User: The target is a DUF3303 domain-containing protein from Nocardioides.

Target sequence: MLVLAIERWKDGAAGAVYARLAETGRGLPPSVSVHGSWLDEKLRTCWQVMEGATPQDLEAWKAYWDDLMEIDLVPVLTGQQAQAQIPMTRDRDGGS

Starting minibinder: SIELTPKQKELFRKLIELGIEGVMNGIIIPEGDKLTIATTTSEGKVRIFTYQLNDDDEIVAEIIN

The two are predicted to dock like this:
């Protein structure tokens, strides 16, 4: 299942976030794929797309970061998956 | 396994028709009647907008980031 994590960093936490990333990493097991991670320029919100996490993995991951941020987890689709649900959205062949 | 609602499908179809670049390669976050879509610009920056249809079936967009 493809999941978006929305990390809302606590006020003043950015230095500690970067320090923990450098020392112990993201806190995710190797079975979890991170497809991308994007940071707001104000360093307060990060969006991260992940796949392969169990519910237990997600709970452990939230606990790993609980002192520095609040994490919301939302099931998501790729644009290709969404497009696949839209019949005849791209082309209409009126020819033979 | 997420299935879009009919309103979300119509919204996404309209976004594609308008030629909003990147939505076909973006990340789609469905919630209620809305779609929040994260895309990457040609400059490599992430844009995150929430889209919905108003009562006149027109797209309304709100910047998230």
């Amino acid at each position: 299942m493809l999941v978006l994590a929305i990390e809302r960093w606590k006020d003043g936490a950015a230095g500690a976030v970067y320090a923990r990333l450098a020392e112990t990493g993201r806190g995710l097991p190797p079975s979890v794929s991170v497809h991308g991670s994007w940071l707001d320029e104000k360093l307060r919100t990060c969006w991260q797309v992940m796949e392969g996490a169990t519910p237990q993995d997600l709970e452990a991951w939230k606990a790993y970061w609980d002192d520095l941020m609040e994490i919301d987890l939302v099931p998501v689709l790729t644009g290709q998956q969404a497009q696949a649900q839209i019949p005849m959205t791209r082309d209409r062949d009126g020819g033979s | 396994s997420i299935e879009l609602t009919p309103k979300q499908k119509e919204l996404f179809r309209k976004l594609i028709e308008l030629g909003i670049e990147g939505v076909m390669n973006g990340i789609i976050i469905p919630e209620g009647d809305k779609l929040t879509i994260a895309t990457t610009t040609s400059e490599g920056k992430v844009r995150i907008f929430t889209y919905q249809l108003n009562d006149d079936d027109e797209i309304v967009a709100e910047i998230i980031n």

How does the binder sit?

Expert: All structures and outcomes here are computed, not measured. The binder's first strand runs along a target loop, with backbone hydrogen bonds from binder G26 and I28 to target G79 and L77. Binder I2 and L4 rest on target L77, and F12 meets the target helix around A82. Binder V46 and I48 cover target W38 and W47.

User: The first trial is E3Q/G26H. Binder E3 grazes target Q85, and G26 bonds to target G79. Is affinity expected to increase?

Expert: No, a decrease is expected, and no reliable pose emerges. Histidine may crowd the backbone contact that glycine allows, though neither edit is isolated.

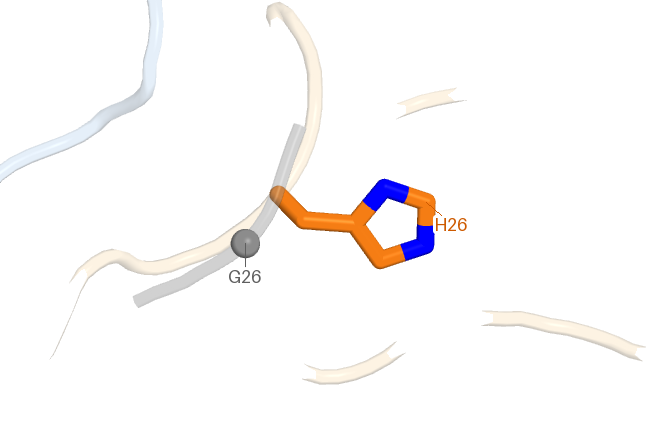
G26H, with no target residue near enough to draw; close-ups show old side chains gray, new ones orange and target residues blue. The close-ups each come from a single predicted structure, whose polar contacts are dashed; only those that persist from model to model count as bonds in the text.

User: In K45R/V46A, binder K45 has no lasting contact and V46 rests on target W38. Is the variant predicted to bind less well than the baseline?

Expert: No, about as well. R45 stays free and A46 still reaches target W38, so a methyl group seems sufficient there.

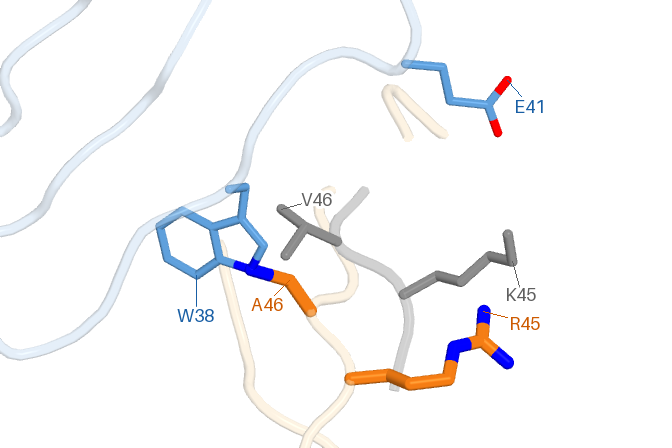
K45R/V46A beside target W38 and E41.

User: Report the expected outcome of I2V/F12K/V23T. Binder I2 lies along target P75 to L77, F12 against G79, A82, Q83 and I86, and V23 brushes G79.

Expert: Likely greatly impaired, with no dependable pose. Putting a charge into the nonpolar contact at binder position 12 is one plausible cause.

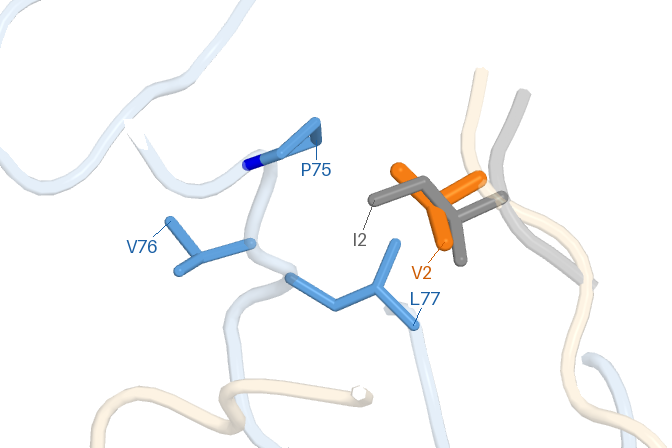
I2V beside target P75, V76 and L77.

User: E3Y/F12Q replaces that same phenylalanine and the glutamate near target Q85. Is affinity expected to rise?

Expert: No, little change is expected. Y3 only skims target Q85, and Q12 keeps just I86. Binder I28 gains target A82 and T40 gains W38, perhaps compensating.

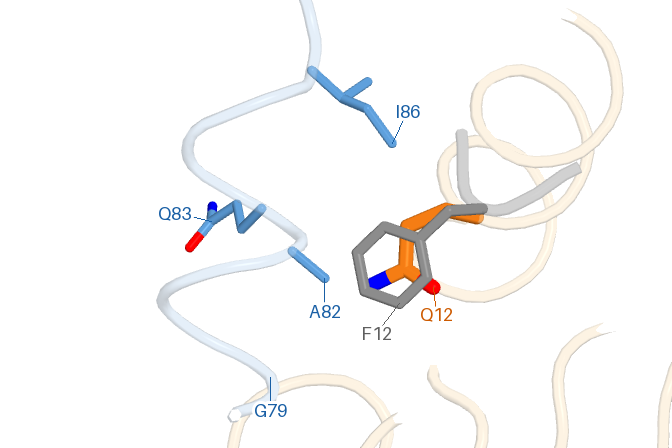
F12Q beside target G79, A82, Q83 and I86.

User: Consider F12Q/I28G, where binder I28 bonds to target L77 and packs against L77 and G79. Is predicted binding weaker?

Expert: Yes, much weaker, and the pose is uncertain. Since F12Q is tolerated alongside E3Y, suspicion falls on I28G, which removes packing and may loosen the strand.

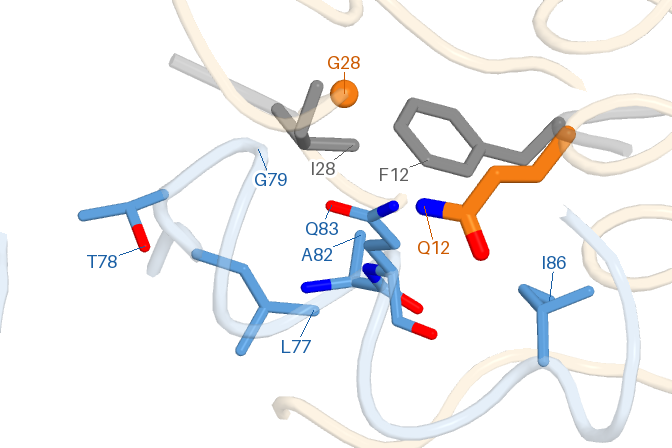
F12Q/I28G laid onto the baseline pose, beside target L77 to G79, A82, Q83 and I86.

User: Give the expected outcome of E3K/V23A/T40E. These binder residues lightly touch target Q85, G79 and W38, respectively.

Expert: Likely greatly improved, and this becomes the baseline. E40 packs against target W38 and hydrogen-bonds to it, while K3 and A23 remain marginal and binder M24 loses its backbone bond to target Q80. A carboxylate suits tryptophan's ring NH, but the credit cannot be divided.

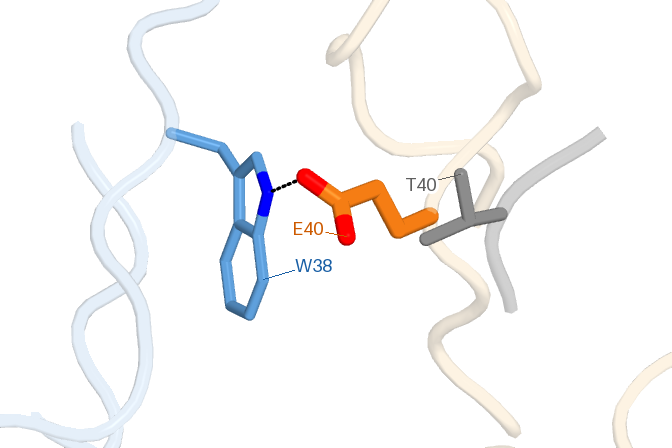
T40E beside target W38.

User: In L4A/F12I/G44A, binder L4 contacts target L77, A82 and Q85, F12 contacts A82, Q83 and I86, and G44 grazes W38. Is an affinity gain expected?

Expert: No, a large drop is expected, without a trustworthy pose. Shortening binder L4 may leave a nonpolar gap, though the other edits could contribute.

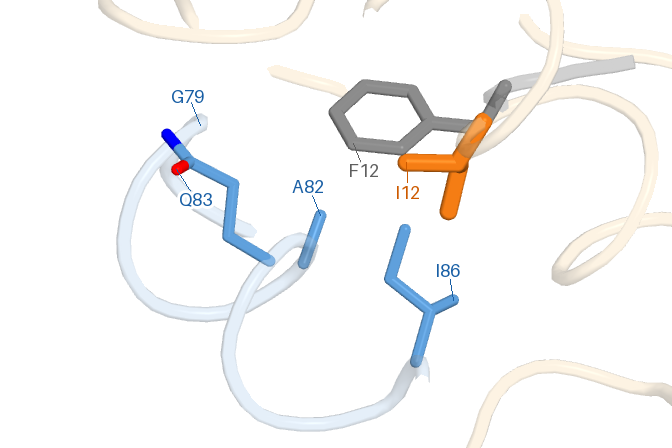
F12I beside target G79, A82, Q83 and I86.

User: Does I28A/P30F bind less well in the predictions? Binder I28 holds target L77 and G79, while P30 skims P75.

Expert: Yes, far less well, with no settled pose. Alanine probably leaves too little to pack against target L77, although the added ring may also interfere.

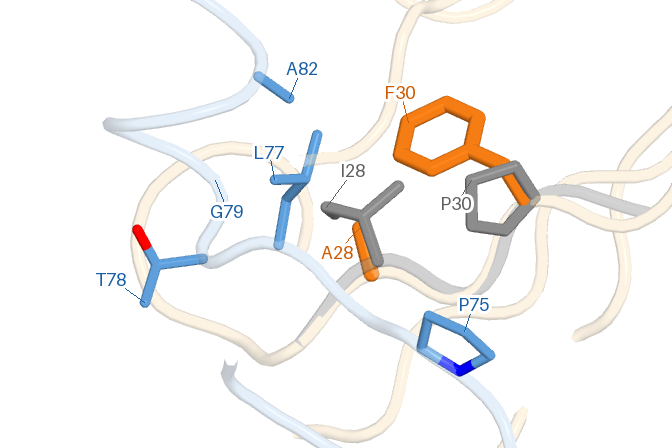
I28A/P30F beside target P75, L77 to G79 and A82.

User: Report the expected outcome of K3R/G26L. Binder K3 brushes target Q85, and G26 bonds to G79.

Expert: Likely much impaired. R3 stays peripheral, and L26 keeps the bond and adds packing on target G79, but binder M24 loses Q83. As with histidine, a side chain at 26 may strain the loop.

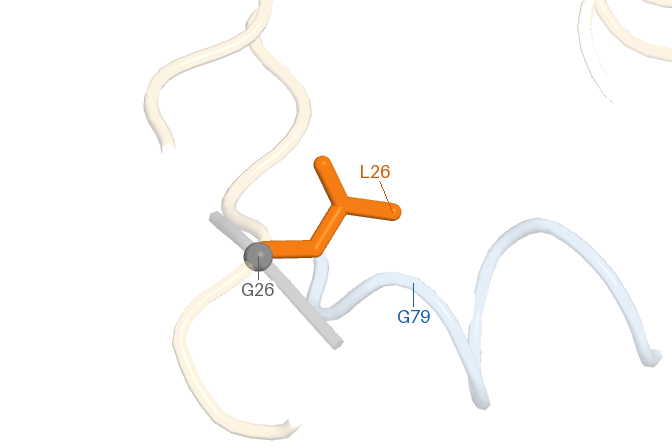
G26L beside target G79.

User: In M24N/I48L, binder M24 leans on target Q83 and I48 on W47. Is affinity expected to increase?

Expert: Yes, an increase is expected, and both edits carry forward. N24 and the backbone of binder A23 now hydrogen-bond to target Q83, binder I27 gains T78, and L48 keeps W47. An amide plausibly suits glutamine better than methionine does.

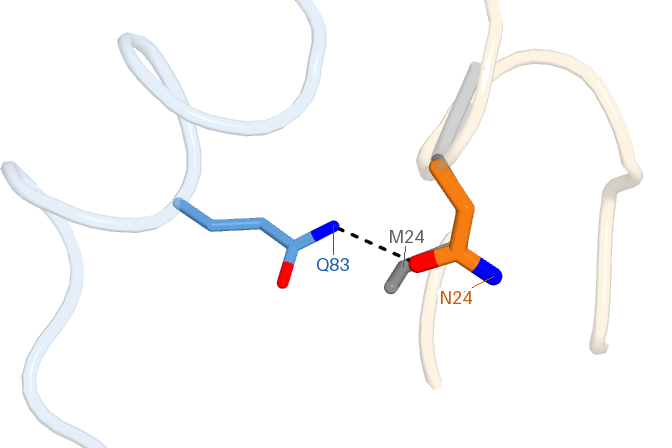
M24N beside target Q83.

User: Is I2V/I16L predicted to weaken binding? Binder I2 lines target P75 to L77 and bonds to Q85, while I16 touches Q83.

Expert: No, it binds about equally in the model, so the baseline stays. Both replacements keep those contacts, though binder A23 loses its bond to target Q83. Similar aliphatic side chains appear interchangeable here.

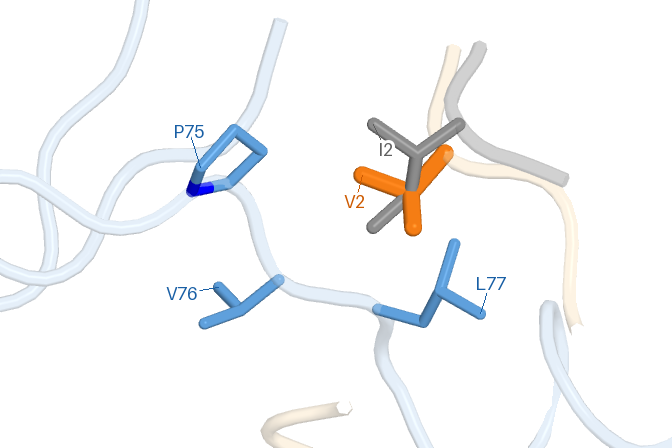
I2V beside target P75, V76 and L77.

User: What outcome is expected for I27Q/I28M? Binder I27 covers target V49, V76 and T78, and I28 covers L77, G79 and A82.

Expert: Likely severely impaired, with the pose unresolved. Glutamine brings polarity to a largely greasy patch, and flexible methionine may support the strand less well than isoleucine.

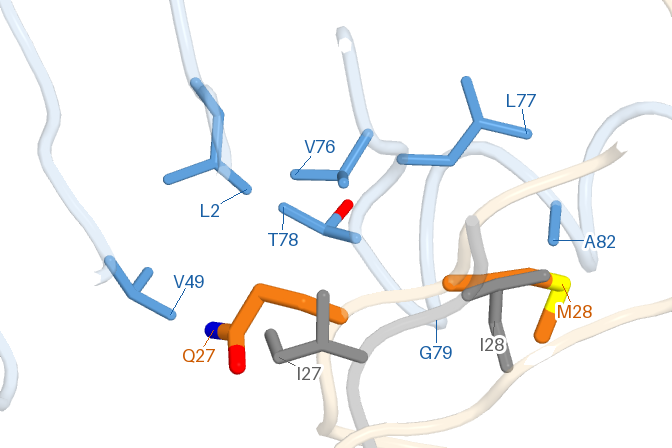
I27Q/I28M beside target L2, V49, V76 to G79 and A82.

User: A23L/I28V/V46T changes that same I28, plus binder A23, bonded to target Q83, and V46, resting on W38 and W47. Is higher affinity expected?

Expert: No, a large decrease is expected. V28 loses target G79, and T46 bonds to W38 but leaves W47. Binder positions 23 and 24 lose their bonds to target Q83, and E40 its bond to W38. Despite added contacts with target G79 and Q80, these losses may dominate.

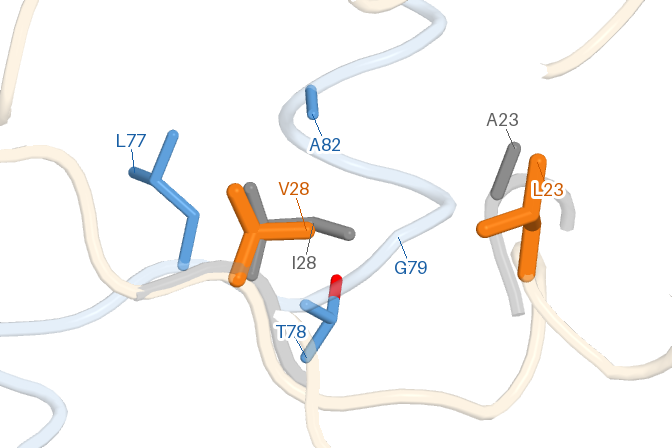
A23L/I28V beside target L77 to G79 and A82.

User: Is A23I/I27Y/I29G modelled to bind less well? Binder A23 bonds to target Q83, I27 covers V49, V76 and T78, and I29 touches target L4 and V76.

Expert: Yes, far less well. Y27 adds target L2 and binder K45 forms a salt bridge with target E41, but I23 loses the Q83 bond and G29 hardly reaches the target. Lost strand packing and bulk at 23 may both matter.

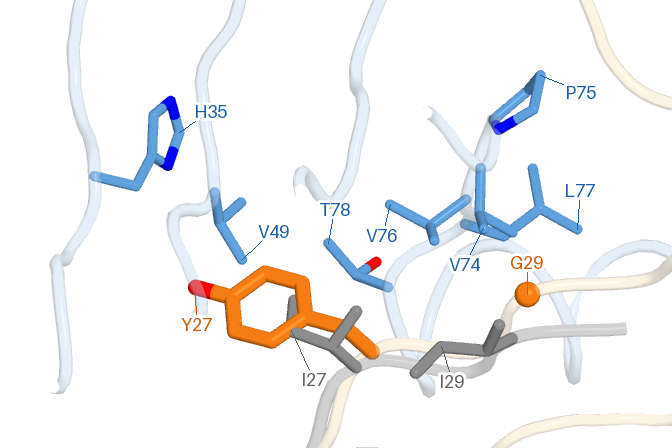
I27Y/I29G beside target H35, V49 and V74 to T78.

User: Report the expected outcome of K9R/K45L. Binder K9 rests on target I86, and K45 grazes W38.

Expert: Likely strongly impaired. R9 keeps target I86, L45 brushes L39, and binder N24 gains a backbone bond to target Q80. These contacts do not explain the drop.

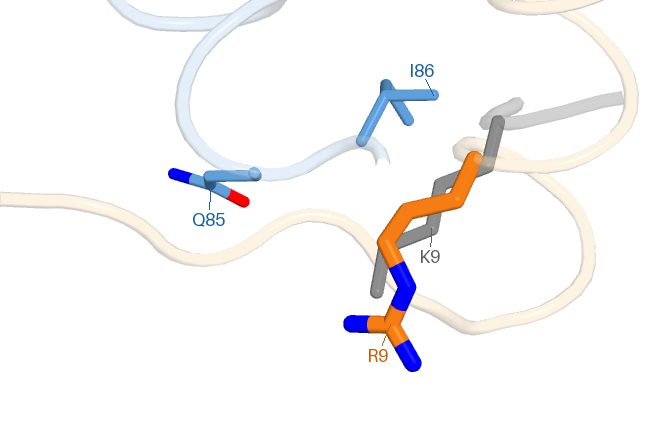
K9R beside target Q85 and I86.

User: In A38M/V46A, binder A38 has no stable contact, and V46 touches target W38 and W47. Is affinity expected to increase?

Expert: Yes, an increase is expected, and both edits are kept. M38 reaches target L4, W38 and W47, A46 retains both tryptophans, and binder N65 gains W47. V46A is about neutral alongside K45R, so methionine filling nonpolar space seems the likelier cause, perhaps using room that alanine frees.

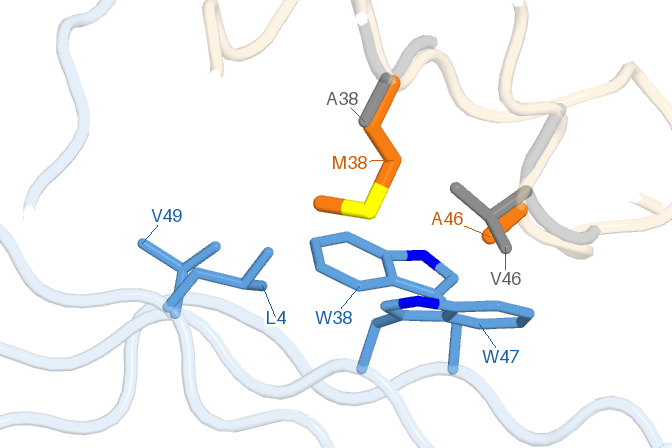
A38M/V46A beside target L4, W38, W47 and V49.

User: Which design is best overall?

Expert: The one carrying E3K/V23A/M24N/A38M/T40E/V46A/I48L, with a confidently modelled interface and predicted binding far better than the start.

Final sequence: SIKLTPKQKELFRKLIELGIEGANNGIIIPEGDKLTIMTETSEGKARLFTYQLNDDDEIVAEIIN

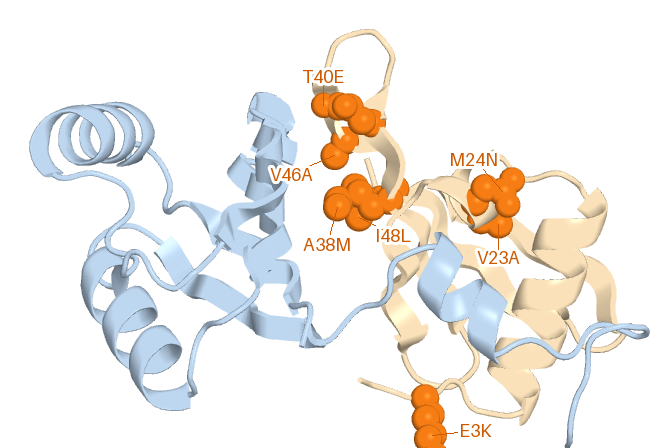
The final complex, with the target pale blue, the binder pale orange and changed side chains as orange spheres.

User: What does this target want from a binder?

Expert: The predictions favor backbone pairing with target L77 and G79, using glycine at binder 26 and isoleucines at 27 to 29. Aliphatic residues at binder 2 and 4 cover target L77, while F12 packs against the helix, though glutamine can be tolerated there. Target Q83 suits a small residue at binder 23 and an amide at 24. Target W38 and W47 suit nonpolar M38, A46 and L48, with E40 accepting a hydrogen bond from W38.

The predictions disfavor bulk at binder 23 or 26, replacing I28, and stripping nonpolar side chains from 4 or 29. Because edits come in groups, each single-position preference remains an inference.